# Editing a minibinder against FAD synthase

The target is FAD synthase from Candidatus Magasanikbacteria.

Target sequence: MKKIMVFGTFDIFHYGHLQLLKQAKKLGDHLTVVIARDENVIKIKKIKPYHTEKERMEIMESLKMIDSAILGDKKDVYKVIKQEKPDVIALGYDQNVFVDKLENYLKKEKINSIIVRLKPYKEKRLKSRLIKISGNNIQN

Starting binder sequence: SEEEKEERINQLIMYILKLIFDIVDLQILIEYYGERGDKEMKEYYEERYEEDKEDLQELIDELEEVEQ

Predicted starting complex, target first:
Amino acid sequence: MKKIMVFGTFDIFHYGHLQLLKQAKKLGDHLTVVIARDENVIKIKKIKPYHTEKERMEIMESLKMIDSAILGDKKDVYKVIKQEKPDVIALGYDQNVFVDKLENYLKKEKINSIIVRLKPYKEKRLKSRLIKISGNNIQN
Amino acid sequence: SEEEKEERINQLIMYILKLIFDIVDLQILIEYYGERGDKEMKEYYEERYEEDKEDLQELIDELEEVEQ
């Protein structure tokens, strides 16, 4: 069983979130979502999330593709990683400098997870391309 | 101390991961409202995106300083 882990706030769920999570699920068999704690969001953003951490966790648990939703640790980022022992940590961000640093810190903690970068969601204008190909539809 | 240094590094990693995911969320919302032609909401989320990118860079800079 290949275990995938993603981190996030997931405050207001959106279709793009669904597509990102689908990418992550395709990397393995078991997808765990780690929900950011309210207190840590407030420390960083100075703004309270719209939903509480328990509400955000419950919303994530209701999605069929998510096998487990858990609260992150307030102080130790490695705690949930060491408990769940994911094979893959999936990140939707592609900044190389931090990814390299995170890989080094995981190695120092003797965590065997690899980091996979997810592609951002990008909408395509399928209808515009169909109109070009089937120009005779205009006559109706 | 070394223990205080390690604790701060752990906190910074946690905050950076949080901001990274927020930036991804904002990119999704910017694309969504841009496609719908909602200029006001697109610009609102673009401002939040730029703010989060600045915050992220500050945290990364601090992480590098603490590592020294």

All structures and changes in binding described here are computed predictions, not lab measurements.

## I13Q+I28V

With I13Q+I28V, the binder is predicted to grip the target far worse. In the starting design, I13 rests against the target's V77 and Y105, while I28, farther along the first helix, meets the target's H14 and G16. The candidate cannot be placed reliably on the target. A polar glutamine may suit that greasy patch poorly, but the two edits cannot be separated here. The starting sequence remains the working design.

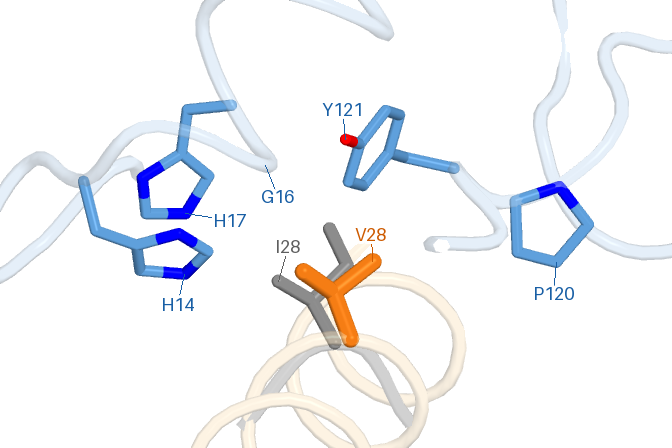
I28V beside the target's H14, G16 and P120, with the old side chain gray, the new one orange and target residues blue. Each close-up shows one of several predicted models, with close polar atoms joined by dashes; the description keeps to bonds found in a majority of the models.

## I13V+E64K

If I13V+E64K goes ahead, the working design is expected to remain the better binder by far, so both edits are dropped. No dependable bound arrangement emerges. Valine shortens the side chain that reached the target's V77 and Y105, and E64K puts a positive charge where glutamate lay against the target's K101. Lost packing, charge repulsion or both could be responsible.

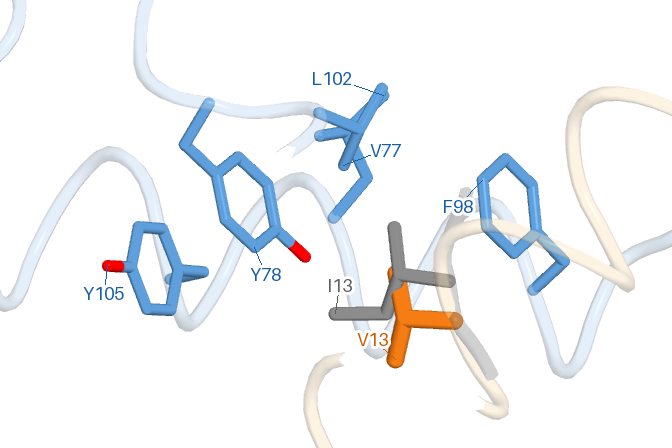
I13V among the target's V77, F98 and Y105.

## D22S

The predicted interaction between the target and the D22S candidate suffers badly. The binder's D22 forms a hydrogen bond with the target's T9, and with serine there the binder's placement becomes uncertain. Serine can also form hydrogen bonds, so the site probably depends on aspartate's longer reach or its negative charge. D22 stays.

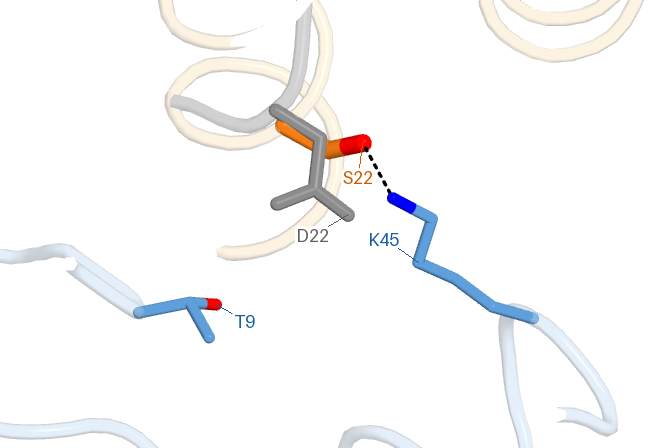
D22S with the target's T9 and K45.

## D25S

With D25S, the binder's modelled hold on the target tightens greatly. Aspartate made a hydrogen bond to the target's H17; serine gives that up and nestles against the target's G16 and H17. Elsewhere, the binder's L17 gains the target's L91 and its F21 gains the target's V6 and H17, while its N10, I13 and K18 lose some packing.

A small, neutral residue may let the helix seat more closely, which could outweigh the lost bond. D25S enters the working design.

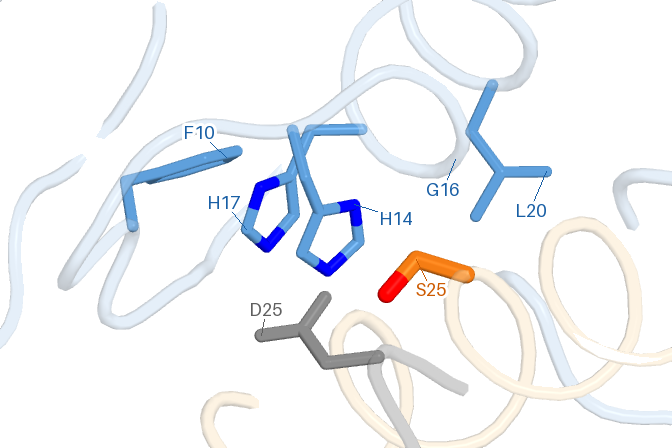
D25S beside the target's H14, G16 and H17.

## Y15L

With Y15L, the binder is predicted to grip the target about as well as before. Tyrosine lies across the target's N40, K43 and I44, and leucine keeps N40 and I44. Nearby contacts shuffle, with the binder's D55 reaching the target's I44 as the binder's L19 leaves it. The aromatic ring seems dispensable, but the edit brings no gain and is not kept.

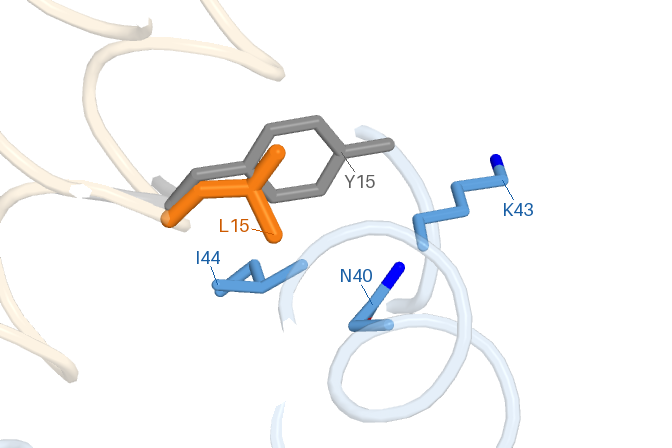
Y15L against the target's N40, K43 and I44.

## E31W+L63W

Set against E31W+L63W, the working design is predicted to be much the better binder, and it stays. Its E31 forms a salt bridge with the target's R125, and its L63, on the second helix, only grazes the target's F98, K101 and Y105. The candidate has no trustworthy docked structure. Losing the salt bridge may matter, or either tryptophan may be too bulky.

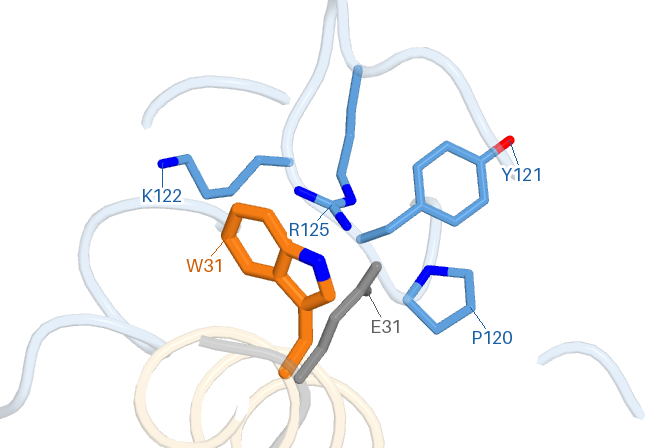
E31W, laid onto the earlier design's pose, near the target's P120, Y121 and R125.

## E35W

The computed interaction between the target and the E35W candidate is essentially unaffected. The binder's E35 also has a salt bridge to the target's R125, which tryptophan merely brushes. This charge pair appears to contribute little, perhaps because the binder's E31 can engage the same arginine. The working design keeps E35.

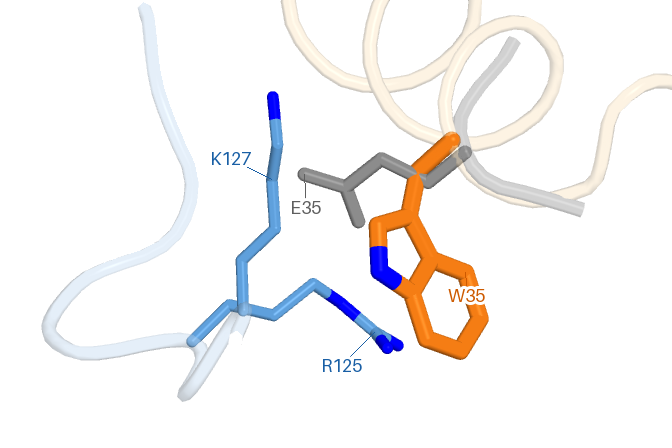
E35W near the target's R125 and K127.

## K18Y+L63F

With K18Y+L63F, the predicted hold on the target becomes far tighter. Lysine touched the target's A36 and hydrogen-bonded to its N40. Tyrosine spreads across the target's F7, G8, V34, I35, A36 and I44, a largely nonpolar surface built mostly from strands, which plausibly suits a ring better than a charged chain.

F63 settles against the target's K101 and Y105, which leucine only skimmed. The binder's N10 also gains a hydrogen bond to the target's Y78, and its E58 a salt bridge to the target's K46. This candidate alone cannot divide the credit, and both edits join the working design.

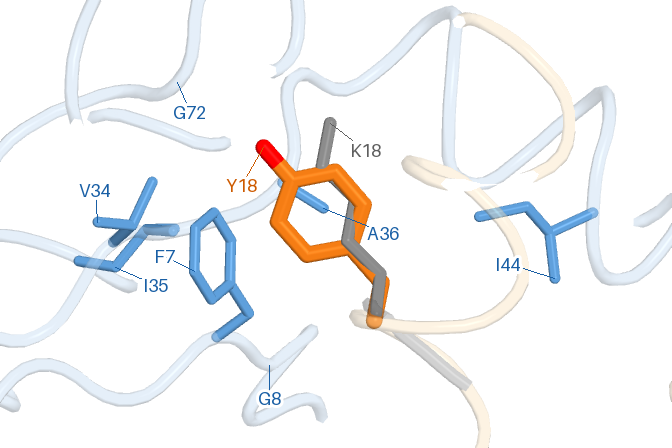
K18Y among the target's F7, G8, V34, I35, A36 and I44.

## Q11E+K42Y

With Q11E+K42Y, the binder's expected grip is about the same. Neither original residue has a lasting contact with the target. Afterward, E11 just reaches the target's K75 and Y42 still has no partner, which fits the neutral outcome. Neither edit is carried forward.

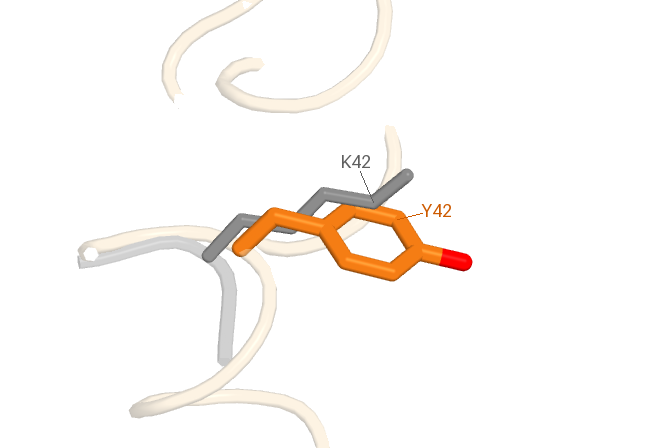
K42Y, with no target residue close enough to be drawn.

## V24A+Q27E

If V24A+Q27E goes ahead, the candidate is predicted to match the working design. Alanine retains valine's contacts with the target's G92 and Y93 but loses L20 and P120. Glutamine leaned on the target's P120, whereas glutamate only skims it and Y93. The binder's E31 picks up the target's Y121, and its F21 loses the target's L118. This patch seems to tolerate lighter packing, but the working design is left as it is.

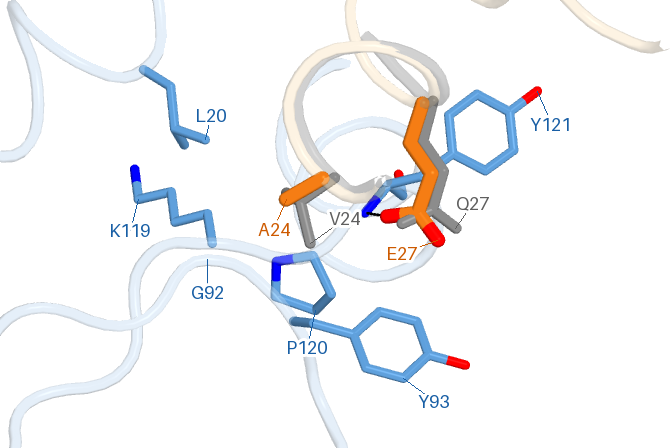
V24A+Q27E near the target's L20, G92, Y93 and P120.

## L56F+E67Q

The modelled interaction with the L56F+E67Q candidate is little changed. The binder's L56 has no consistent partner, and phenylalanine makes only glancing contact with the target's D94 and Q95. Q67 loses glutamate's salt bridge to the target's K101 but preserves the hydrogen bond and packing with its Y105. The charge at binder position 67 therefore looks optional. Both edits are set aside.

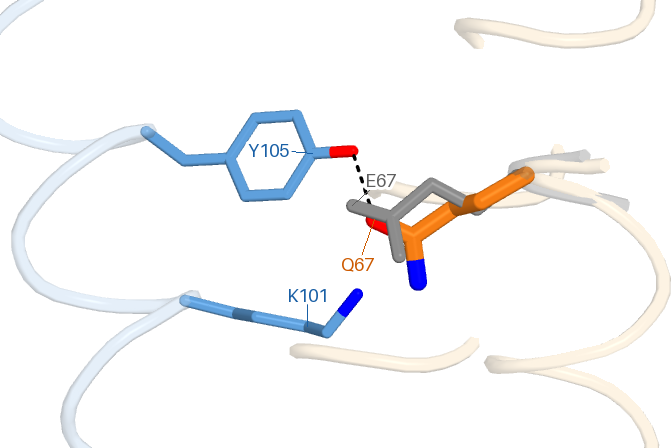
E67Q beside the target's K101 and Y105.

## Y15R+I23V

With Y15R+I23V, the predicted hold is about unchanged. Arginine keeps tyrosine's contacts with the target's K43 and I44, loses N40, and brings a like charge close to K43. The binder's N10 also switches its hydrogen bonding from the target's Y78 to D76 and the V77 backbone. Binder position 23 has no stable contact either way. Arginine's long carbon stem may supply enough packing, but neither edit is adopted.

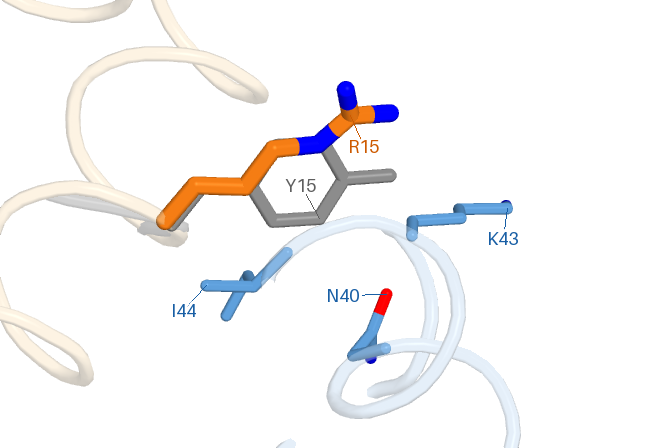
Y15R against the target's N40, K43 and I44.

## M14H+D22F

With M14H+D22F, the binder is predicted to grip far more weakly. In the working design, D22 hydrogen-bonds to the target's T9 and H17 and forms a salt bridge with its K45. Phenylalanine can do neither and hardly reaches them. Histidine keeps methionine's contacts with the target's K75 and V77, loses K74, and bonds to the backbone of D73. The binder's E58 also loses its bridge to the target's K46.

Given the D22S result, the lost aspartate is the likelier cause, although M14H may contribute. Both edits are discarded.

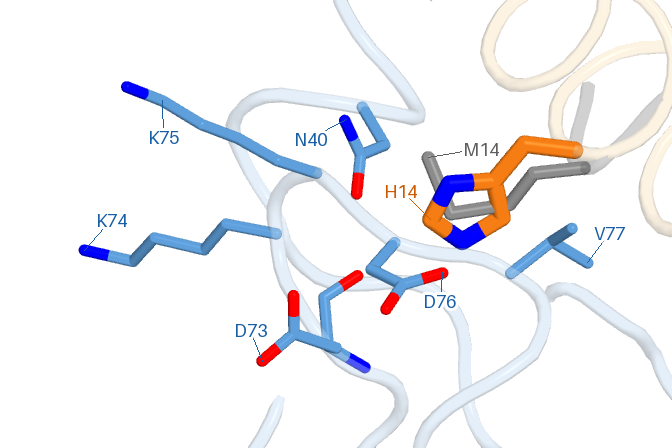
M14H beside the target's D73, K74, K75 and V77.

## L29M+E35S

Should L29M+E35S go ahead, the working design is expected to be matched as a binder. Methionine extends leucine's contact with the target's H14 to its Y15 and G16, while serine gives up the salt bridge to the target's R125. The effects could cancel, though E35W already suggests that this bridge matters little, so both may simply be small. The working design stands.

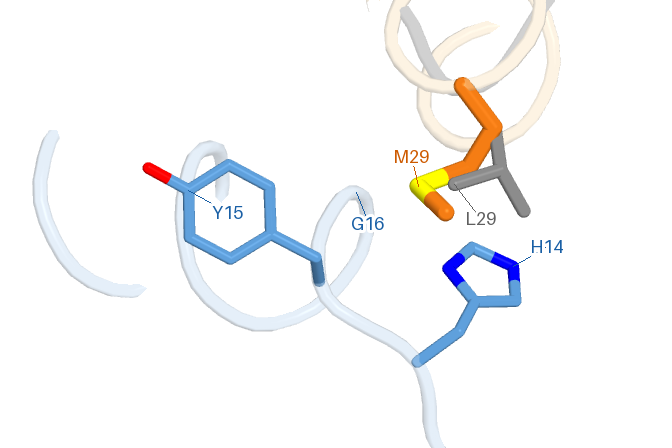
L29M beside the target's H14, Y15 and G16.

## E31D+D55K

The predicted interaction between the target and the E31D+D55K candidate neither benefits nor suffers appreciably. By now the binder's E31 only brushes the target's P120, Y121 and R125, and aspartate brushes P120 and Y121. K55 lies along the target's K45 and K46, and the salt bridges from binder positions 55 and 58 to K46 disappear. The contacts do not explain why this charge reversal is tolerated. Neither edit is kept.

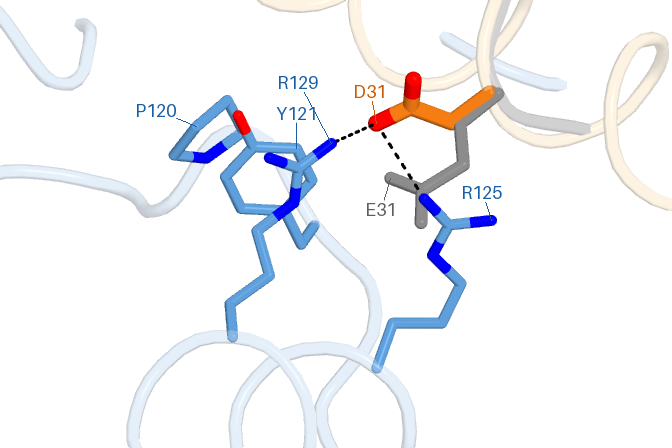
E31D near the target's P120, Y121 and R125.

## M14W

With M14W, the binder's computed hold loosens. Methionine lies along the target's loop at K74, K75 and V77. Tryptophan keeps V77 but trades the lysines for the target's F7 and V80. The new partners are hydrophobic, yet a large rigid ring may fit this site less well than a flexible chain. M14 stays.

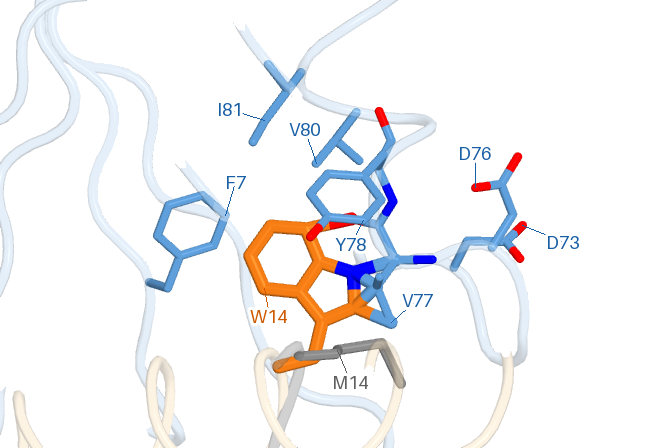
M14W among the target's F7, V77 and V80.

## I28V+F63L

With I28V+F63L, the binder is predicted to grip about equally well, and the working design is retained. Valine keeps the target's G16, Q19, L20 and P120 and loses Y121. Leucine gives up the ring's packing, leaving a faint touch on the target's K101, and the binder's N10 loses its bond to the target's Y78.

Since undoing L63F costs so little here, K18Y probably supplied most of their joint gain. The tolerance of I28V likewise points to I13Q as the trouble in the first candidate, although the surrounding design has changed.

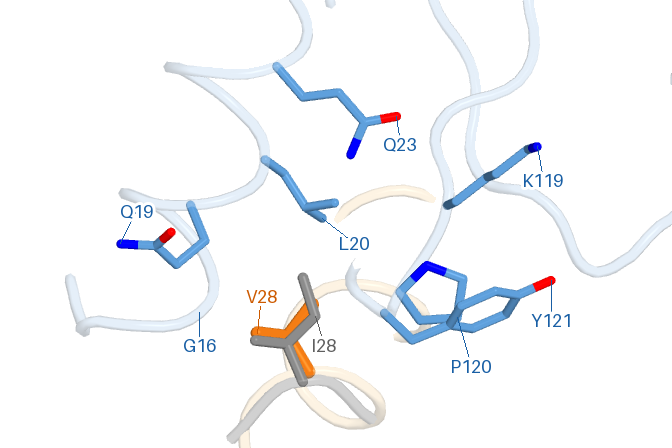
I28V among the target's G16, Q19, L20, P120 and Y121.

## The final design: K18Y+D25S+L63F

The best design overall carries K18Y+D25S+L63F and is predicted to bind far better than the start, with a confidently modelled interface.

Final sequence: SEEEKEERINQLIMYILYLIFDIVSLQILIEYYGERGDKEMKEYYEERYEEDKEDLQELIDEFEEVEQ

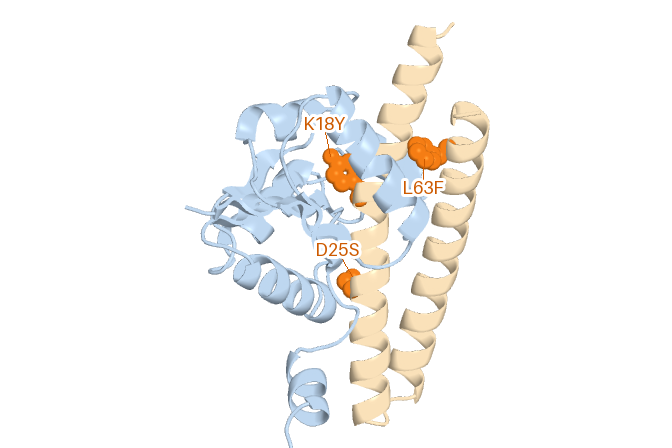
The final complex, with the target pale blue, the binder pale orange and the side chains of K18Y, D25S and L63F as orange spheres.

## What this target wants from a binder

The predictions favor an interface carried by the middle of the binder's first helix. Position 18 does well with tyrosine covering the nonpolar surface around the target's F7 and V34. Position 22 favors aspartate, which engages the target's T9, H17 and K45. Position 25 prefers small, neutral serine to aspartate against the target's G16 and H17. The same aspartate-to-serine edit thus has opposite effects one helical turn apart.

Around these, the predictions favor keeping isoleucine at binder position 13, against the target's F98 and Y105, though it was only changed in paired edits. Flexible methionine suits position 14. The binder's L17 and F21 also sit among hydrophobic target residues, but were never edited.

Binder positions 15, 24, 28, 29, 35, 55 and 67 accept the substitutions tried, and position 63 takes leucine or phenylalanine. Several salt bridges away from the center appear expendable.

The predictions argue against replacing the binder's D22, restoring aspartate at 25, putting tryptophan at 14, or adding tryptophans at 31 and 63 together. More tentatively, they discourage making position 13 smaller or polar.